The target was the flagellar protein FlgN from Lachnospiraceae, or possibly one domain of it: MNEELLLEILKQYRKQYNHVNEISRITRELETALQRNDTVSVQLLLGMRGEEMAEADGCRKNIRILSENVQEEDRERMERLLCAEPEVIRMEEGLTRQESSFLNQISDMHQKIKGILKAVVEVDKVLSKRLAGEKSYYVS

The starting design was a minibinder of 72 residues: MSPEEAEARRQRAKFVYNSAMGILLILLSRVKMSKKEKKKALKKIFKELTKGDDPDDEDLKEAKEEALEEVQ

The predicted pose of the binder on its target:
Amino acid sequence: MNEELLLEILKQYRKQYNHVNEISRITRELETALQRNDTVSVQLLLGMRGEEMAEADGCRKNIRILSENVQEEDRERMERLLCAEPEVIRMEEGLTRQESSFLNQISDMHQKIKGILKAVVEVDKVLSKRLAGEKSYYVS
Amino acid sequence: MSPEEAEARRQRAKFVYNSAMGILLILLSRVKMSKKEKKKALKKIFKELTKGDDPDDEDLKEAKEEALEEVQ
């Protein structure tokens, strides 16, 4: 594996982490705007969150492209180690100190991103149910 | 349909689209998926998010179709 490649992948995960944090922040603002029935703010926030989601998906696509830019002999190793648990990375023979460091930081970022998005989904499920009920509330 | 009702339906559909794409992003970050698998997952996500909605809601139908086209 190539240390430069791992660094580029890590940069994409860090960028994605920033976008996912923005998604979380905007989701909390959406909850507040919906509670106060502020339809102008809701429209703006949905647009903003949509943009952040598109950016996060761009990062995901870039990571896929980067992870596939390896020699055939390294393909299985990349698939095994990318976003692997720390003990898997620690037990892998032949990693430089810097390769191990990048892989551990990638794993950490990946776990944080998943946790944030899981929480966003749970909020969205609640908001979706509220809006479905409020649809009948708005009908005169 | 009143203008207020029409706007509320469009806003609901926009929220559902936005939410579905976010949930799909989570799934794609965990598992490689073919185009067919992405569409199947998205259909399940929309079904879950729209429980209790009018199945004939044209704004929700349009949002679902738009999302399915986006996952090329």
């Amino acid at each position: 594996m190539n240390e430069e490649l791992l660094l580029e992948i890590l940069k994409q995960y860090r960028k994605q982490y920033n976008h996912v944090n923005e998604i979380s922040r905007i989701t909390r603002e959406l909850e507040t705007a919906l509670q106060r029935n502020d339809t102008v703010s809701v429209q703006l926030l949905l647009g903003m969150r949509g943009e952040e989601m598109a950016e996060a998906d761009g990062c995901r696509k870039n990571i896929r492209i980067l992870s596939e830019n390896v020699q055939e002999e390294d393909r299985e190793r990349m698939e095994r180690l990318l976003c692997a648990e720390p003990e898997v990375i620690r037990m892998e023979e032949g990693l430089t100190r810097q390769e191990s460091s990048f892989l551990n930081q990638i794993s950490d970022m990946h776990q944080k991103i998943k946790g944030i998005l899981k929480a966003v989904v749970e909020v969205d499920k609640v908001l979706s149910k509220r809006l479905a009920g409020e649809k009948s509330y708005y009908v005169s | 349909m009143s203008p207020e009702e029409a706007e509320a339906r469009r806003q609901r559909a926009k929220f559902v689209y936005n939410s579905a794409m976010g949930i799909l992003l989570i799934l794609l970050s965990r598992v490689k998926m073919s185009k067919k698998e992405k569409k199947k997952a998205l259909k399940k996500i929309f079904k879950e998010l729209t429980k209790g909605d009018d199945p004939d809601d044209e704004d929700l139908k349009e949002a679902k179709e738009e999302a399915l086209e986006e996952v090329q």

The site lay mostly on the target's helices. It offered hydrophobic side chains, including Leu46, Met53, Leu117, Val120, Val121, Leu127 and Leu131, among polar and charged ones such as Gln43, Arg49, Arg64, Lys114, Asp124 and Ser128. The starting design could not be placed on the target with confidence. All structures and outcomes described here were computed, and none was checked by experiment.

The first candidate, K32W, scored above the starting design. The new tryptophan, in a binder loop, packed against the target's Arg64, and the complex now had a defined arrangement. An aromatic ring can lie favorably along an arginine, whereas a lysine would tend to repel it, which may explain the gain. This candidate became the parent, the best design so far and the basis for further replacements.

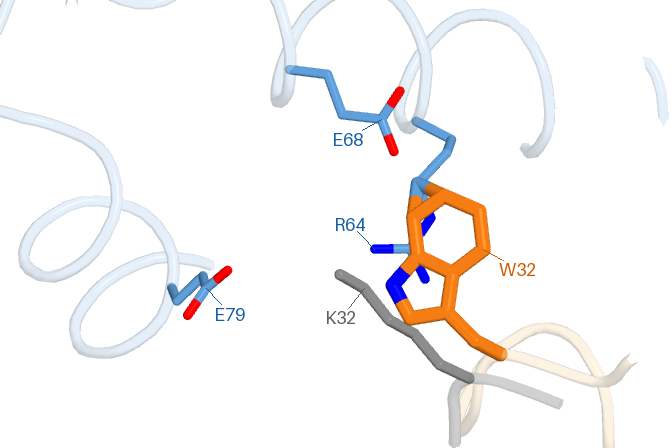
K32W is shown with the old side chain in gray, the new one in orange, and target residues Arg64, Glu68 and Glu79 in blue. Only one of the repeated predictions is pictured each time, with dashes for its possible hydrogen bonds; the text counts only contacts that most of the models share.

K14L, in the binder's first helix, was predicted to be deleterious. Lys14 had only grazed the target's Gln43 and Leu46, yet with leucine the binder's placement became uncertain. Such light contacts did not explain the loss.

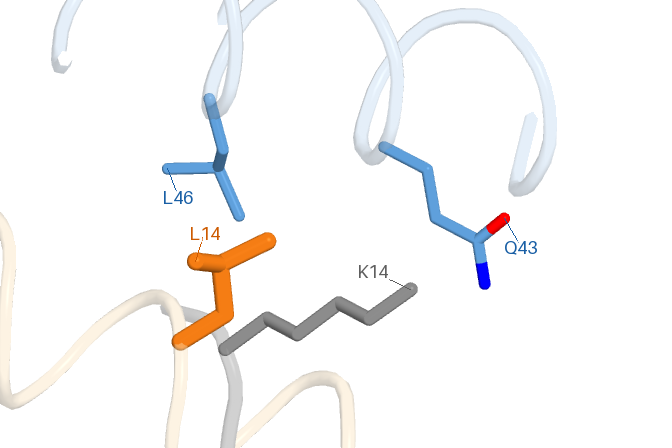
K14L is shown beside target residues Gln43 and Leu46.

E7Q/F15V gave a poorer predicted binder than the parent. Both positions lay in the first helix, where Glu7 had merely brushed the target's Gln43 but Phe15 had nestled among its Leu30, Leu46, Asp124, Leu127, Ser128 and Leu131. No reliable binding mode remained. Valine was probably too small for this leucine-rich pocket, although the two replacements were not separated.

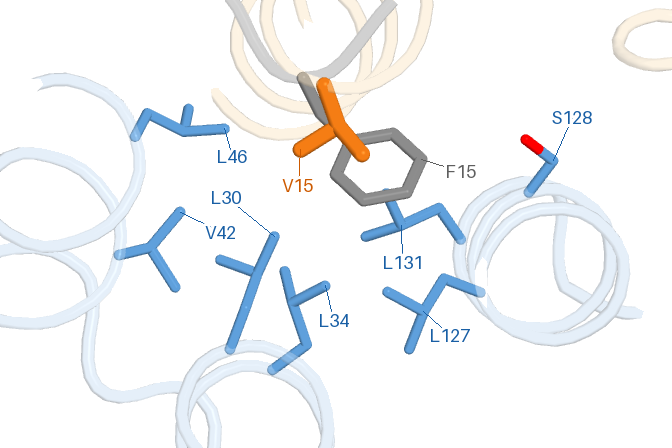
F15V is shown among target residues including Leu30, Leu46, Leu127 and Leu131.

For F15M, the predicted effect was negative. Here the binder's phenylalanine alone was replaced, and that was enough to leave the complex poorly defined. Methionine is hydrophobic and fairly long, so the pocket appeared to favor the broad, rigid ring over a flexible chain.

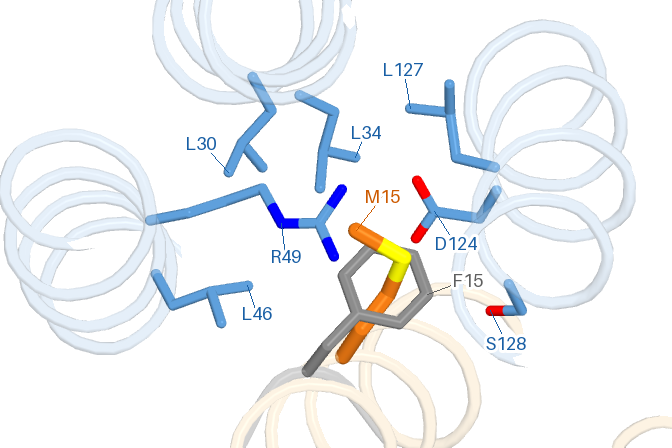
F15M is shown with target residues including Leu30, Leu46, Asp124 and Leu127.

F15I scored below the parent. The packing of Phe15 against the target's leucines again gave way to an uncertain placement. Isoleucine branches close to the backbone and presumably could not reach as far as the ring, another sign that hydrophobicity alone was insufficient.

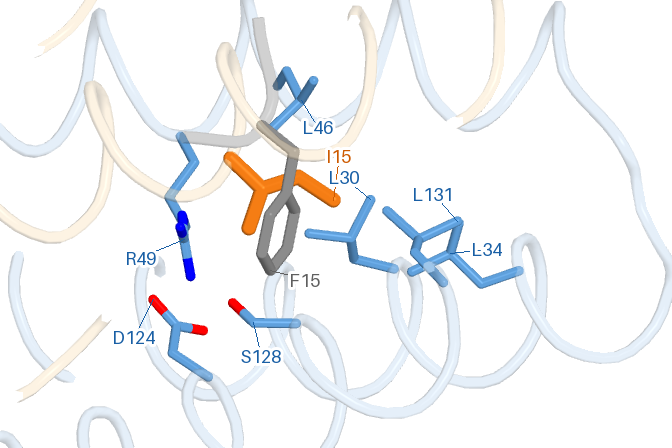
F15I is shown with target residues including Leu34, Leu46, Ser128 and Leu131.

K14E was predicted to be neutral, and the parent was retained. Glutamate packed against the target's Leu46, which lysine had only skimmed. Since reversing the charge made little difference, binder position 14 did not seem to need a positive side chain.

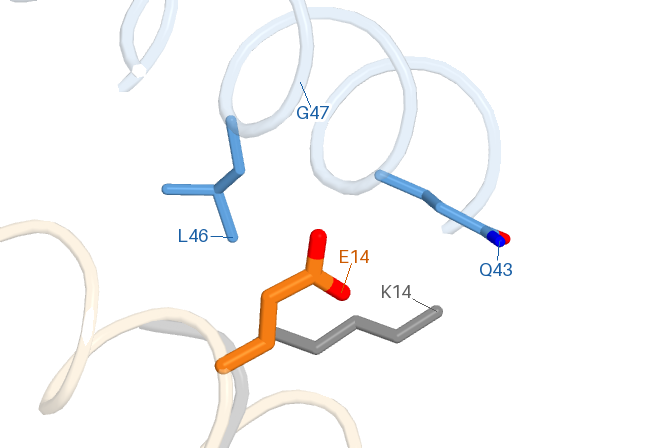
K14E is shown beside target residues Gln43, Leu46 and Gly47.

S19Y was predicted to destabilize the complex severely. Ser19, one helical turn beyond Phe15, had sat against the target's Asp124 and formed a hydrogen bond with it. With tyrosine, no dependable arrangement emerged. Both residues carry a hydroxyl, but tyrosine holds it at the end of a bulky ring, for which there was probably no room.

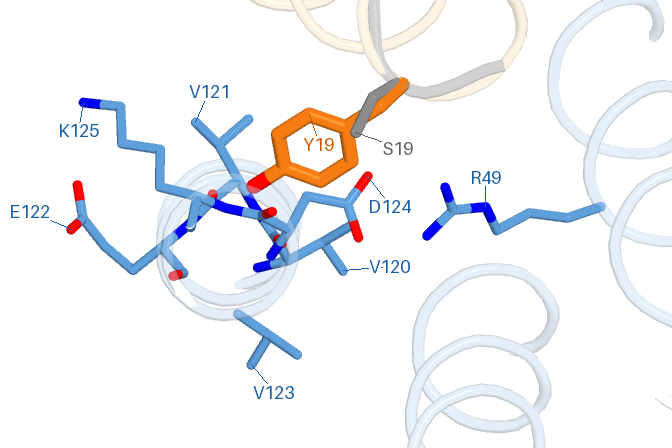
S19Y is laid onto the parent's pose near target residues including Arg49, Val121 and Asp124.

I26E scored far above the parent. Glutamate, late in the first helix, packed against the target's Leu117 and Val121 just as isoleucine had. Elsewhere, binder Leu25 gained contact with target Met53, and binder Arg30 no longer had its positive charge close to that of target Lys114. Glutamate may have kept the packing through its methylene groups while adding a charge suited to this lysine-bearing stretch of the target, though it showed no salt bridge. The design carrying K32W/I26E became the parent.

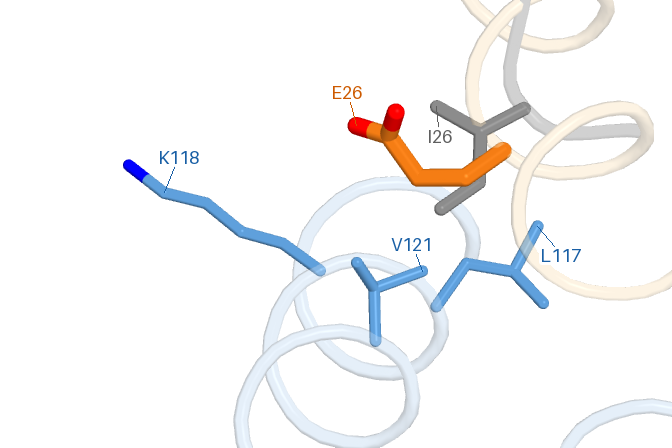
I26E is shown with target residues Leu117, Lys118 and Val121.

F15L/N18K was a far poorer predicted binder. In the new parent, Phe15 occupied its pocket and also reached the target's Leu34. Its helical neighbor Asn18 rested against target Leu46 and made hydrogen bonds to that residue's backbone and to target Arg49. The candidate had no settled position. Leucine may have underfilled the pocket, and lysine may have been repelled by Arg49, but their shares of the loss were unknown.

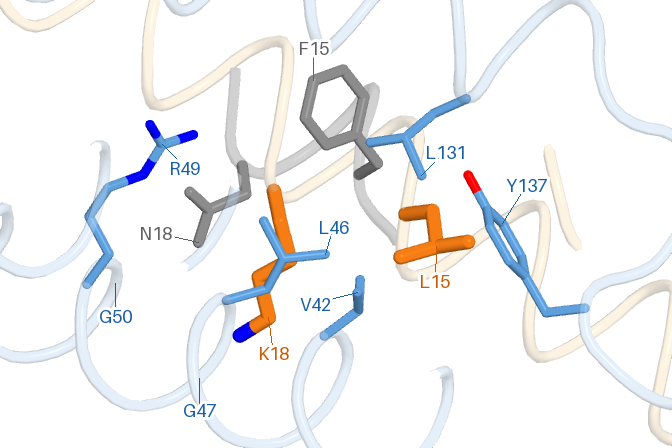
F15L/N18K is shown with target residues including Val42, Leu46, Arg49 and Leu131.

The predicted effect of F15Y/N18W was strongly negative. The packing and hydrogen bonds of the parent were replaced by no trustworthy interface. Tyrosine kept the ring but would bring a hydroxyl among the target's leucines, while tryptophan was much larger than asparagine and lacked its oxygen for accepting a hydrogen bond from target Arg49. Either could have been responsible.

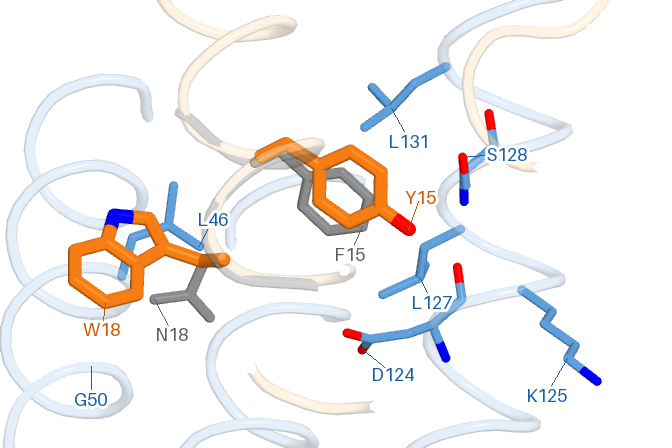
F15Y/N18W is laid onto the parent's pose near target residues including Leu46, Gly50, Leu127 and Leu131.

F15L/E26G was predicted to be highly deleterious. It trimmed two packing side chains, one in the target's leucine pocket and one against its Leu117 and Val121, and the binder could no longer be positioned reliably. Glycine also removed the negative charge and tends to weaken helices, so several causes were plausible.

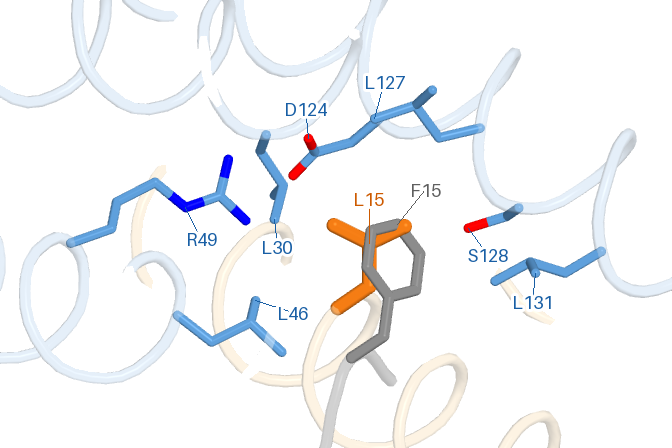
F15L is shown among target residues including Leu30, Leu46, Leu127 and Leu131.

F15Q/N18S scored far below the parent. Its binding mode was unresolved. Glutamine would put a polar amide where the ring had met the target's leucines, and serine was probably too short to bridge the target's Leu46 backbone and Arg49. Because binder Asn18 changed only together with Phe15, its importance was inferred from its contacts.

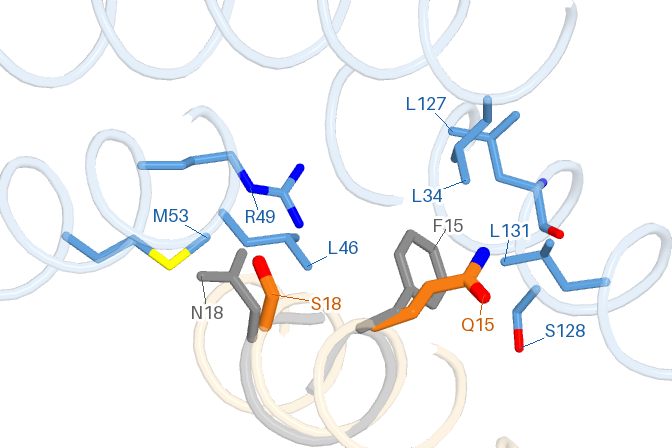
F15Q/N18S is laid onto the parent's pose near target residues including Leu46, Arg49 and Leu127.

R30E scored about level with the parent and was not carried forward. Arg30, at the end of the first helix, had packed against the target's Lys114. Glutamate kept that contact and added a salt bridge. An ion pair can bring little net benefit when water already solvates both partners well, which may have been the case here.

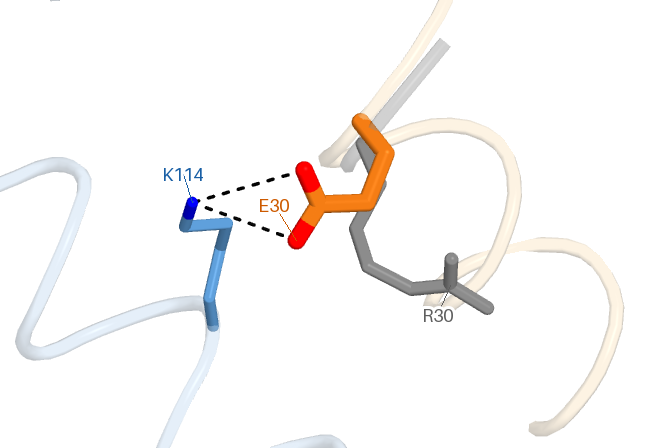
R30E is shown beside target residue Lys114.

K14L/G22L was predicted to stabilize the complex. Gly22, in the first helix, had scarcely reached the target's Met53 and Val121, whereas leucine packed against both and against Val120 and Asp124. Binder Leu14 lay against target Gln43, and binder Met21 gained contact with target Met53. Filling the space above glycine with a helix-favoring hydrophobic residue was the likelier source of the gain, since K14L had fared poorly in an earlier parent, but G22L was not tried alone. Both replacements passed into the new parent.

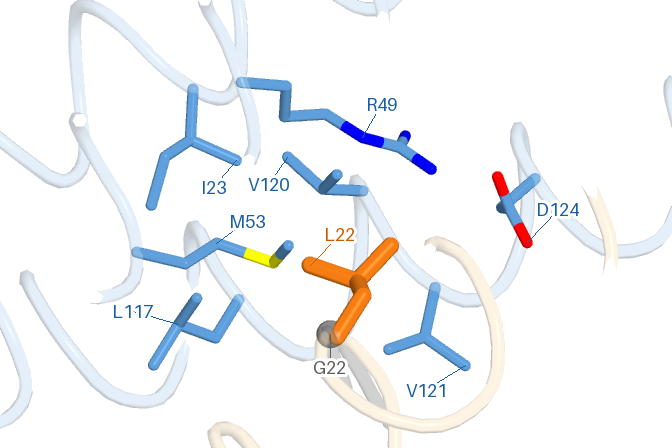
G22L is shown among target residues including Met53, Val120, Val121 and Asp124.

L25V/L49I had essentially no predicted effect, so the parent stood. Binder Leu25 had contacted the target's Met53, Ala56, Asp57 and Leu117, and valine retained Met53 and Leu117, perhaps the contacts that mattered most. At position 49, in the binder's second helix, leucine and isoleucine alike only grazed target Ser128.

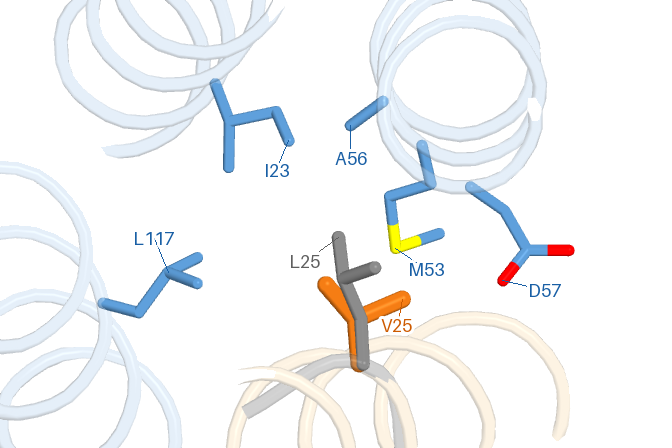
L25V is shown with target residues including Met53, Ala56, Asp57 and Leu117.

R30K/W32D was predicted to be neutral and was not adopted. Aspartate exchanged the tryptophan's packing against target Arg64 for a salt bridge. Meanwhile, lysine touched target Lys114 more lightly than arginine had, and binder Ile23 lost contact with target Val121. Arg64 thus seemed to accept an aromatic or an acidic partner, although opposing effects of the two replacements could have cancelled.

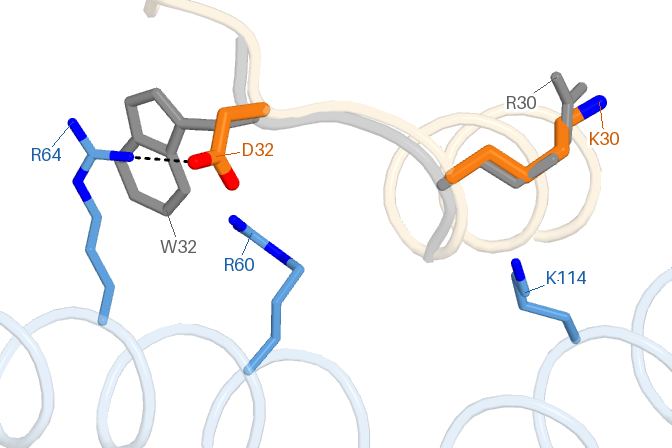
R30K/W32D is shown with target residues Arg60, Arg64 and Lys114.

L22K/L25T made a much poorer predicted binder. Together, the two leucines had covered a largely hydrophobic patch that included the target's Met53, Leu117, Val120 and Val121, and without them no convincing complex emerged. Burying a lysine charge there would probably be costly. Threonine resembles the tolerated valine in shape, but its hydroxyl may have added to the penalty.

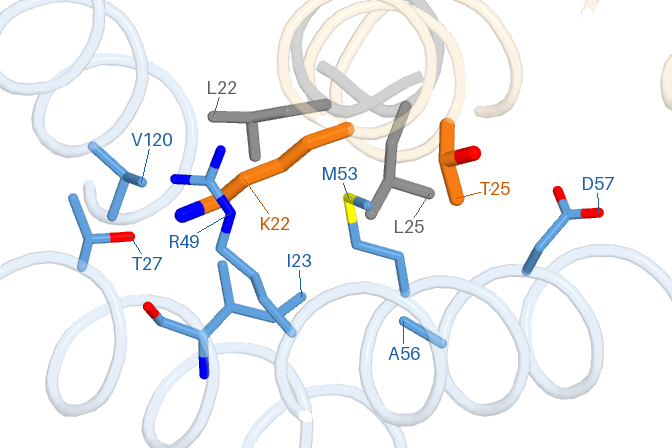
L22K/L25T is laid onto the parent's pose near target residues including Arg49, Met53, Ala56 and Val120.

L49N scored about the same as the parent, which was kept. The leucine's faint contact with target Ser128 disappeared, and asparagine found no consistent partner on the target. This second-helix position appeared to contribute little to the interface.

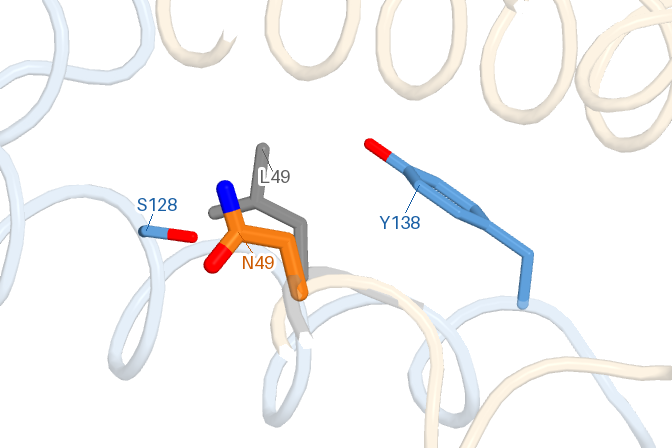
L49N is shown near target residues Ser128 and Tyr138.

L25E/S29V was predicted to destabilize the complex greatly. Binder Leu25 had packed between the target's Met53, Ala56, Asp57 and Leu117, while Ser29, a turn further on, had made a hydrogen bond through its backbone to target His110. The candidate lacked a well-defined placement. Glutamate would bring a charge against hydrophobic residues and near the like-charged Asp57. Valine retained the backbone groups but might have disturbed the end of the helix, so neither replacement could be singled out.

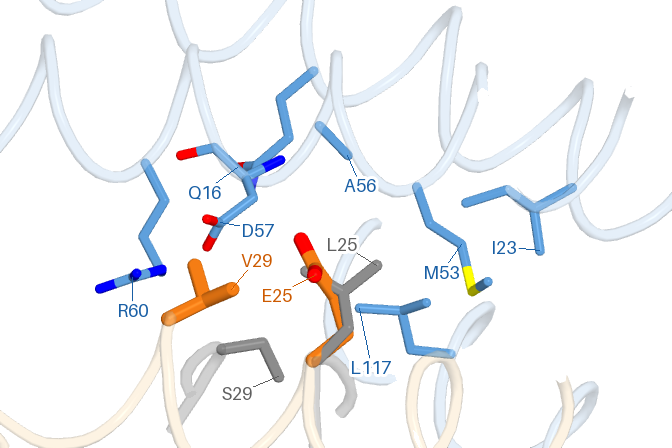
L25E/S29V is laid onto the parent's pose near target residues including Met53, Asp57, Arg60 and Leu117.

The best design overall carried K14L/G22L/I26E/K32W, scored far above the start and had a confidently predicted interface: MSPEEAEARRQRALFVYNSAMLILLELLSRVWMSKKEKKKALKKIFKELTKGDDPDDEDLKEAKEEALEEVQ

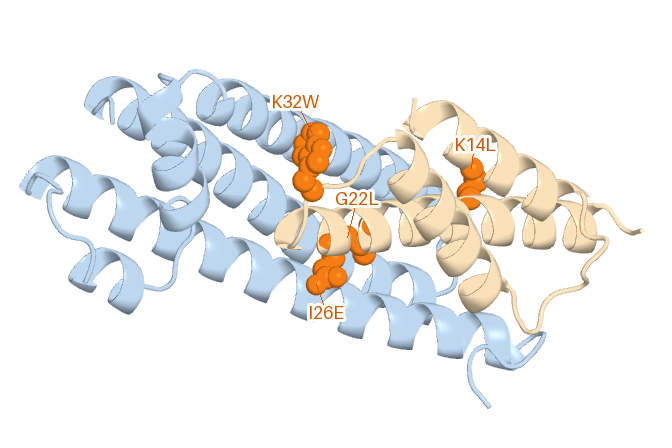
The whole final complex is shown with the target in pale blue, the binder in pale orange, and the side chains changed by K14L/G22L/I26E/K32W as orange spheres.

Taken together, the predictions favored a binder whose first helix carried most of the interface. They called for phenylalanine at position 15 in the target's leucine pocket, and every candidate that replaced it fell behind. Beside it, they favored compact hydrogen-bonding residues: Asn18 for the target's Leu46 backbone and Arg49, and Ser19 for its Asp124. Further along, they favored aliphatic side chains against the patch around target Met53, with leucine at binder position 22 and leucine or valine at 25. Glutamate was strongly preferred to isoleucine at 26, and tryptophan was preferred to lysine at loop position 32, facing target Arg64, with aspartate a possible alternative.

Binder positions 30 and 49 were tolerant, and the response to leucine at 14 varied with the accompanying replacements. The predictions argued against smaller or more polar residues at 15, bulk at 19, and a positive charge at 32. On the less direct evidence of paired replacements, they also argued against disturbing Asn18, placing glycine at 26, or putting charged or polar groups at 22 and 25.